# Minibinder design against a Burkholderiaceae calcium binding protein

The target was a calcium binding protein from Burkholderiaceae.

Target sequence: MAKPRIDAKREHRIEMEVVVDAYTEEERAMSWYCYLEEQLSFPFEAGIRQAMASSPLHPGEHVSVTGLAHEDLCRVGIFVWARWGQRDVVAPLAQIVPVNSDKPTRLAVADWHYWHDQGYAF

Starting minibinder: MSEPEREKRALREEMERMADEIELFPELRKLKERFERKYRELEAVVGDPERAEEFRELRLALQEQLVVIRAMLENDLAELERREREEGQ

Predicted complex (target, then binder):
């Protein structure tokens, strides 16, 4: 997957608001978890931006995102619980596109997409 | 044993710990099949110094798959147990 271009404004905001004072991968992972937990308003409706081998969800599907997956899981990445029809699934936040959500939710998910798409380590 | 071989073994061992329970849930069986396909790709590159970045990317993808499978399995088992208790009342 090609990396997006550098977004200096977003890089600065992430550095000052998300990973400030995080010096290790573990600290950065917890900082991302805390930031997302604070900014995301659950539940929110979402579409799927790409298929991923780790997830049963495909583009064209719609879900209700109901919460962050437990922080223990965030050491590998950021995951969410989603209601998909009559079942609950776990999916990477990288796959999730908010629909008609509030601005803090949209901004925070976009921040994570940027970080993830750049290939940055925690 | 090299570190890449240890990492490969750890991925296999985690899947094996869940394998019997995964068979109870058709959607998890499908995710396990995806894991097995990608695991073969990992086996093909492990130990090749010219493909170390490819190994790293495959390992991270497999770790992500295991995180999802484990979380969904735990949830599906808990739901199955809840339904069985309600039906037994």
């Amino acid at each position: 997957m090609a990396k997006p271009r550098i977004d200096a404004k977003r890089e600065h905001r992430i550095e000052m608001e998300v990973v400030v004072d995080a010096y290790t991968e573990e600290e950065r992972a917890m900082s991302w978890y805390c930031y997302l937990e604070e900014q995301l308003s659950f539940p929110f409706e979402a579409g799927i931006r790409q298929a991923m081998a780790s997830s049963p969800l495909h583009p064209g599907e719609h879900v209700s995102v109901t919460g962050l997956a437990h922080e223990d899981l965030c050491r590998v990445g950021i995951f969410v619980w989603a209601r998909w029809g009559q079942r609950d699934v776990v999916a990477p936040l990288a796959q999730i596109v908010p629909v008609n959500s509030d601005k803090p939710t949209r901004l925070a998910v976009a921040d994570w997409h940027y970080w993830h798409d750049q290939g940055y380590a925690f | 044993m090299s570190e890449p071989e240890r990492e490969k073994r750890a991925l296999r061992e985690e899947m094996e710990r869940m394998a019997d329970e995964i068979e109870l849930f058709p959607e998890l069986r499908k995710l396990k099949e995806r894991f097995e396909r990608k695991y073969r790709e990992l086996e093909a590159v492990v130990g090749d110094p010219e493909r170390a970045e490819e190994f790293r990317e495959l390992r991270l993808a497999l770790q992500e798959q295991l995180v999802v499978i484990r979380a969904m399995l735990e949830n599906d088992l808990a739901e199955l147990e809840r339904r069985e208790r309600e039906e037994g009342q």

All structures and effects on binding described here were predicted by computer rather than measured in a laboratory.

Trial 1. A71G, in binder helix 3, increased predicted affinity and was kept. Ala71 had rested against target Val90, whereas glycine only grazed target Leu73, Trp81 and Val90. Binder Glu64 also lost its hydrogen bond and packing with target Ser54, and binder Val67 left target Val76. These losses did not explain the gain, though removing the methyl group may have eased a tight fit.

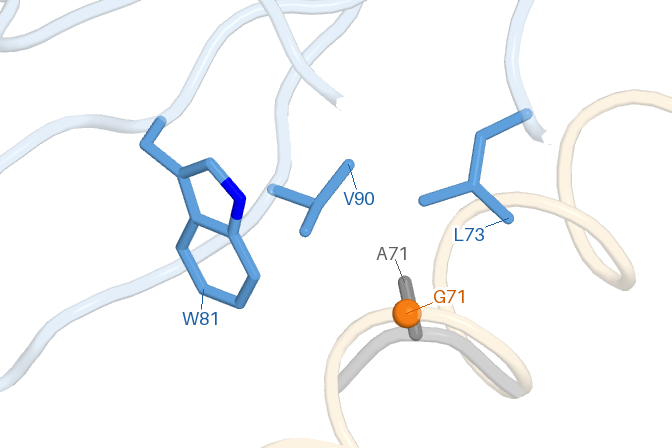
A71G, with the old side chain in gray, the new residue in orange, and target Leu73, Trp81 and Val90 in blue. In every panel, a dashed line is a polar contact in that particular model; the text counts only contacts that most of the models share.

Trial 2. V68F was expected to reduce affinity greatly relative to the best design so far, and was dropped. Val68, in binder helix 3, had nestled against target Ser54, Phe79 and Val90. With phenylalanine the binder could not be placed reliably, suggesting that the ring was too large for this site.

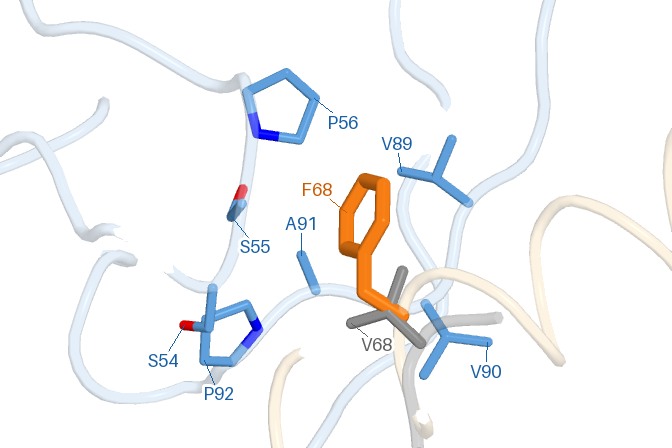
V68F among target residues including Ser54, Pro56, Val89 and Val90.

Trial 3. R70S left predicted affinity about the same and was not adopted. Arg70 in binder helix 3 had leaned on target Leu73, which serine hardly reached. Binder Glu27 lost a salt bridge to target Arg87, and binder Arg34 a hydrogen bond to the backbone of target Ala53, apparently at little cost.

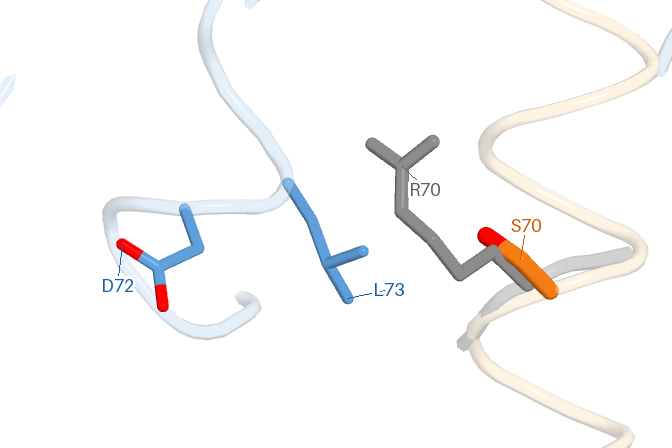
R70S beside target Asp72 and Leu73.

Trial 4. R70P was far inferior by the score, so Arg70 stayed. No dependable binding arrangement emerged. Serine had given up most of the contact with target Leu73 harmlessly, so the likelier cause was distortion of helix 3 by proline, which lacks the backbone hydrogen needed for helical hydrogen bonding.

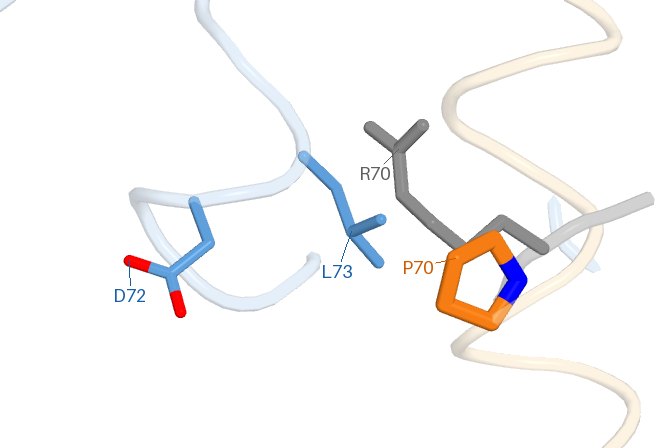
R70P superimposed on the earlier design's pose, near target Asp72 and Leu73.

Trial 5. With M72V, predicted affinity decreased, and methionine was retained. Both side chains reached from binder helix 3 to target Val89 and Val90. The salt bridge from binder Glu27 to target Arg87 disappeared, but that had been tolerated in trial 3. Perhaps the shorter, branched valine fitted less closely or suited the helix less well.

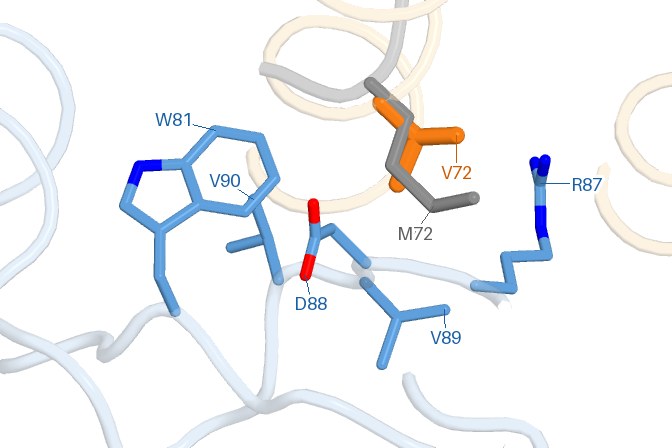
M72V facing target Trp81, Arg87, Val89 and Val90.

Trial 6. V67L sharply decreased predicted affinity and was discarded. Val67 in binder helix 3 had touched target Leu73 and Phe79; leucine kept Leu73 but traded Phe79 for target Val76. Binder Glu27 also parted from target Arg87. As both side chains are hydrophobic, the fit against Phe79 probably depended on valine's compact shape.

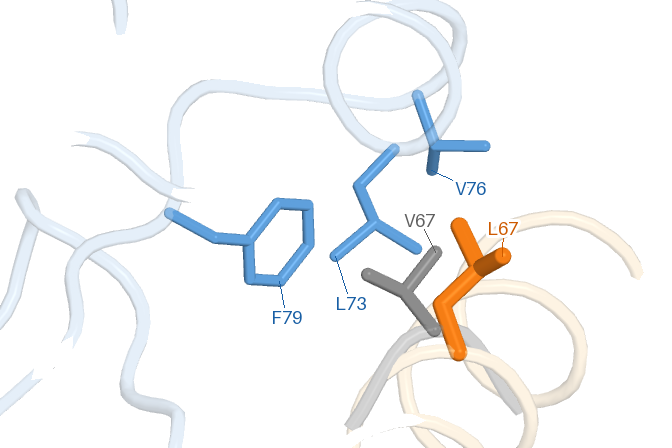
V67L with target Leu73, Val76 and Phe79.

Trial 7. The replacement N75Q was inferior by the score and was set aside. At this position in binder helix 3, both amides lay against target Trp81. The contacts did not reveal why glutamine's extra methylene group was unfavorable.

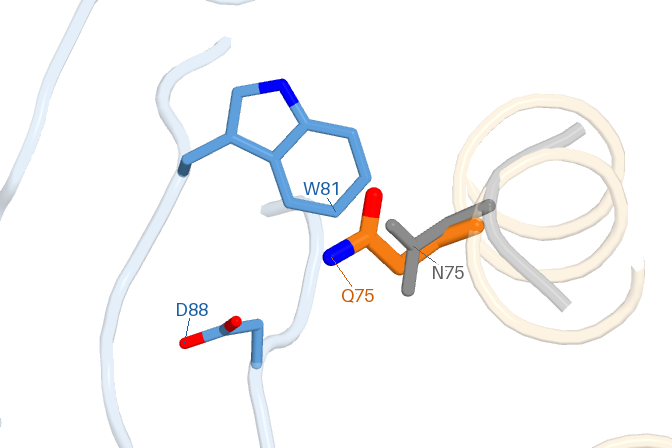
N75Q next to target Trp81 and Asp88.

Trial 8. M72F was expected to reduce affinity by a wide margin and was rejected. The ring kept methionine's contact with target Val89 and reached target Pro56 and Arg87, but both it and binder Val68 lost target Val90. Together with trial 5, this suggested that flexible, unbranched methionine followed the target strand better than a shorter or bulkier residue.

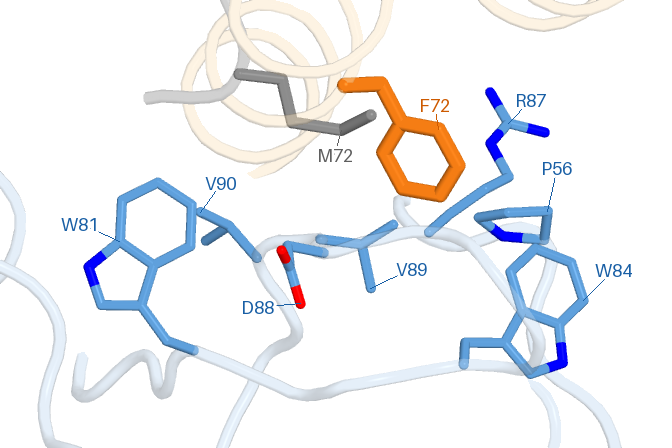
M72F surrounded by target residues including Pro56, Arg87, Val89 and Val90.

Trial 9. L24N made no appreciable difference to predicted affinity, and leucine remained. Neither residue at this site in binder helix 1 consistently met the target. Binder Glu27 lost its packing and salt bridge with target Arg87, another sign that this pairing was dispensable.

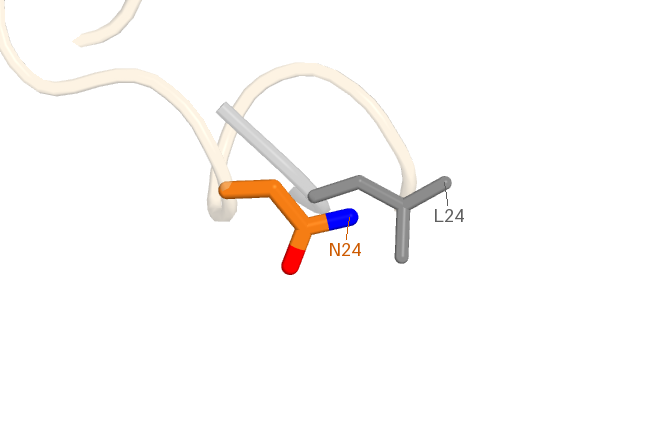
L24N, with no target residue near enough to be drawn.

Trial 10. Q65M was expected to enhance affinity and joined A71G in the best design so far. Gln65 in binder helix 3 had contacted target Ser54, while methionine covered both Ala53 and Ser54 of that loop. Exchanging a polar amide for a nonpolar thioether plausibly improved packing there. The gain came even as binder Glu27 separated from target Arg87.

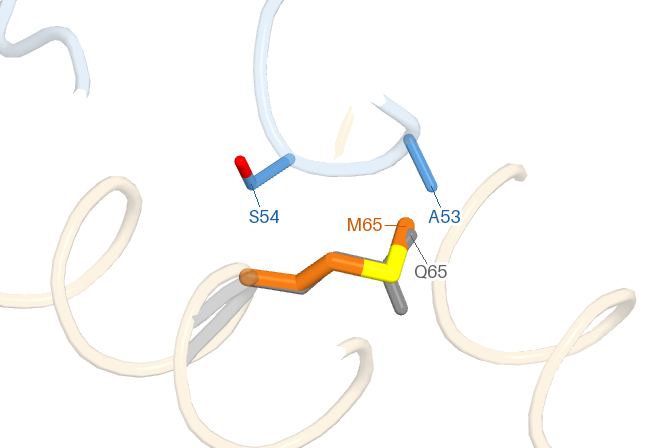
Q65M alongside target Ala53 and Ser54.

Trial 11. G71A decreased predicted affinity, so glycine was carried forward. The restored methyl group pressed against target Trp81 and Val90, which glycine had only skimmed. As in trial 1, more contact went with the poorer result, consistent with helix 3 needing clearance here.

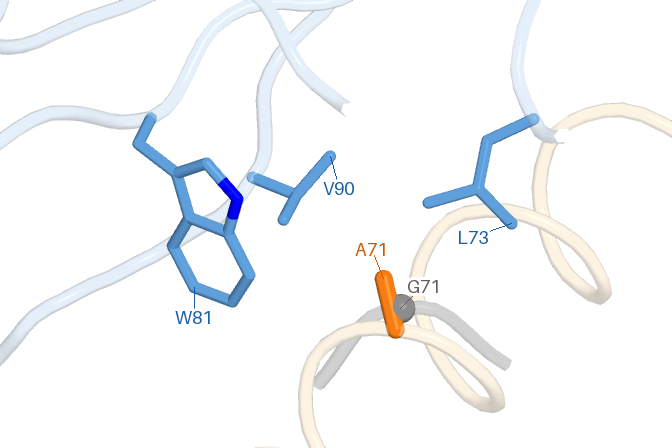
G71A opposite target Leu73, Trp81 and Val90.

Trial 12. E21D was roughly equal by the score and was not taken up. The replacement shortened a side chain in binder helix 1 while preserving its charge, and neither version made lasting contact with the target.

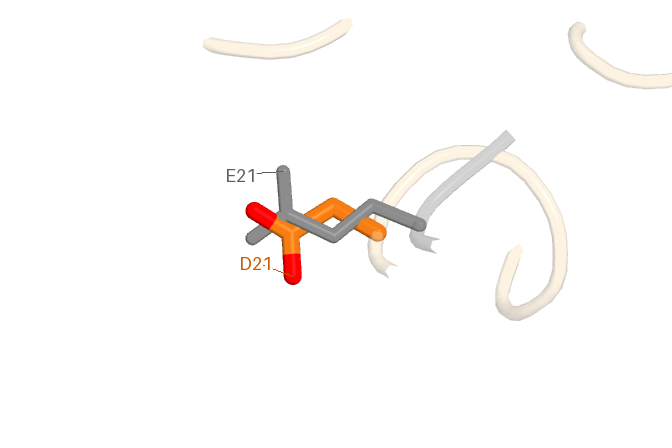
E21D, with no target residue within drawing range.

Trial 13. R70E was superior by the score and was added to A71G/Q65M. Binder Glu70 preserved the packing against target Leu73 and formed a salt bridge to target Arg75, as did Glu14 from binder helix 1. Since merely removing the positive charge with serine had been neutral, the benefit probably came from offering this loop arginine an opposite charge.

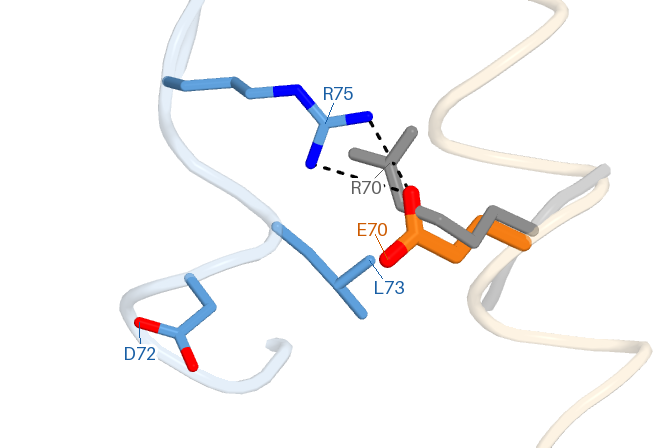
R70E near target Asp72, Leu73 and Arg75.

Trial 14. R34W was expected to reduce affinity and was not kept. From binder helix 2, Arg34 had donated hydrogen bonds to the backbone of target Ala53 and Ser55. Tryptophan instead lay against target Ser55 and Pro56, and that packing apparently could not compensate for the lost polar grip on the loop.

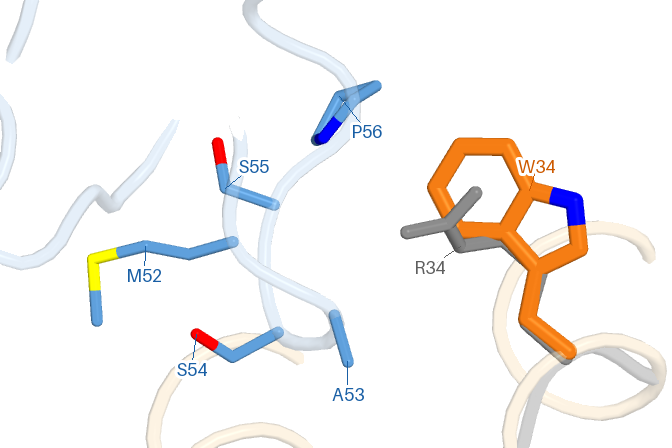
R34W along the target stretch from Met52 to Pro56.

Trial 15. After K30Q, predicted affinity was essentially unchanged, and lysine stayed. Neither side chain engaged the target steadily from this position in binder helix 2, which may be why removing the charge mattered little.

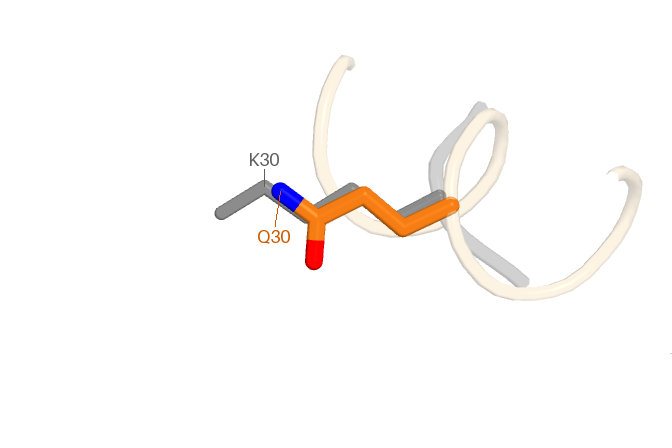
K30Q, with no target residue close enough to appear.

Trial 16. K38I was inferior by the score to the best design so far and was dropped. Lysine and isoleucine alike only brushed target Ala53 from binder helix 2, so the contacts left the decline unexplained.

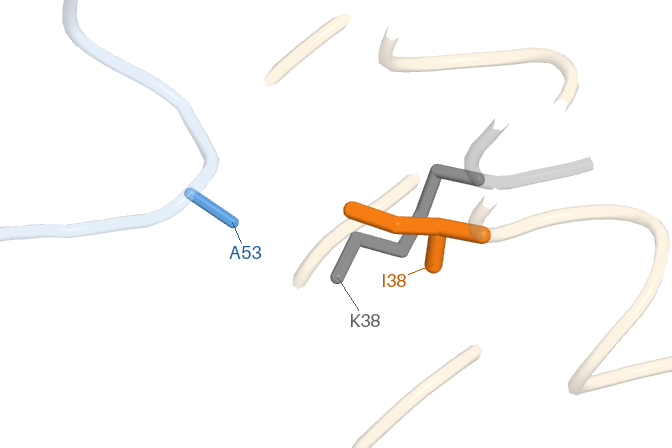
K38I beside target Ala53.

Trial 17. E64H decreased predicted affinity, and glutamate was retained. Glu64 in binder helix 3 had rested on target Phe79; histidine held that contact and added target Val76. The broader contact did not account for the decrease, which may have reflected the lost negative charge or an awkward fit of the ring.

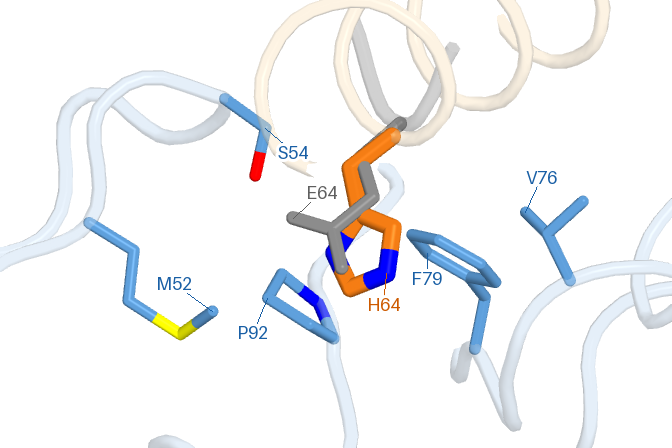
E64H with target Met52, Ser54, Val76, Phe79 and Pro92.

Trial 18. K38W was expected to reduce affinity and was discarded. Tryptophan settled against target Ala53, which binder Lys38 had scarcely reached. Both hydrophobic replacements here fared worse whether or not they added contact, so lysine's charge or compatibility with water may have mattered more than packing.

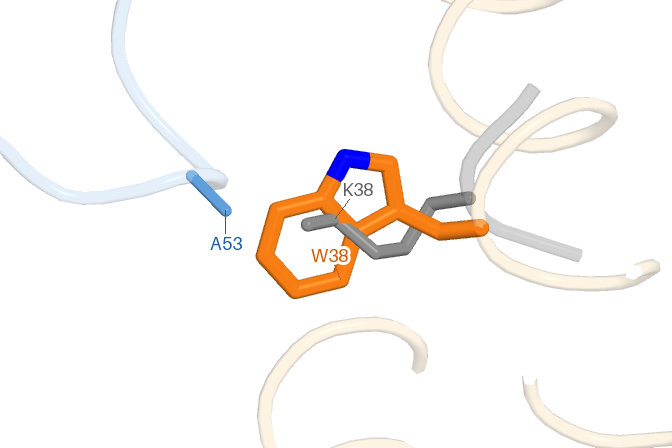
K38W next to target Ala53.

The best design overall carried Q65M/R70E/A71G. It was far superior to the starting design by the score, and its interface was predicted with confidence.

Final sequence: MSEPEREKRALREEMERMADEIELFPELRKLKERFERKYRELEAVVGDPERAEEFRELRLALQEMLVVIEGMLENDLAELERREREEGQ

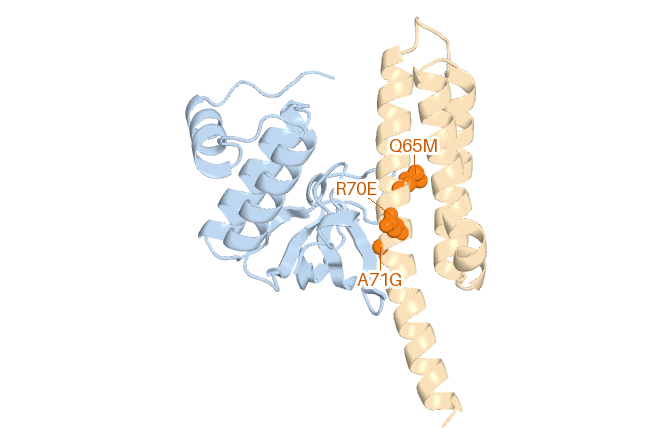
The whole final complex, with the target in pale blue, the binder in pale orange and the Q65M/R70E/A71G changes as orange spheres.

Against this target, the predictions favored an interface carried by binder helix 3, with hydrophobic side chains of closely matched size. Compact valines at binder positions 67 and 68 covered target Leu73, Phe79 and Val90. Flexible methionines suited binder position 65, against target Ala53 and Ser54, and position 72, against target Val89 and Val90. Glycine was preferred to alanine at binder position 71, while binder Asn75 and Glu64 were worth retaining against target Trp81 and Phe79, respectively.

Around this core, the predictions favored complementary polar groups: binder Glu70, accompanied by Glu14, paired with target Arg75, and binder Arg34 hydrogen bonded to the backbone of target Ala53 and Ser55. Binder Asp76 also formed a salt bridge to target Arg87, though no trial tested its contribution.

The predictions argued against larger side chains at binder positions 67, 68, 71 and 75, valine or phenylalanine at 72, proline at 70, histidine at 64, and hydrophobic replacements of binder Arg34 or Lys38. Replacements at binder positions 21, 24 and 30, which lacked steady target contact, offered no advantage. Matching shape and charge appeared to do more for predicted affinity than simply touching more of the target.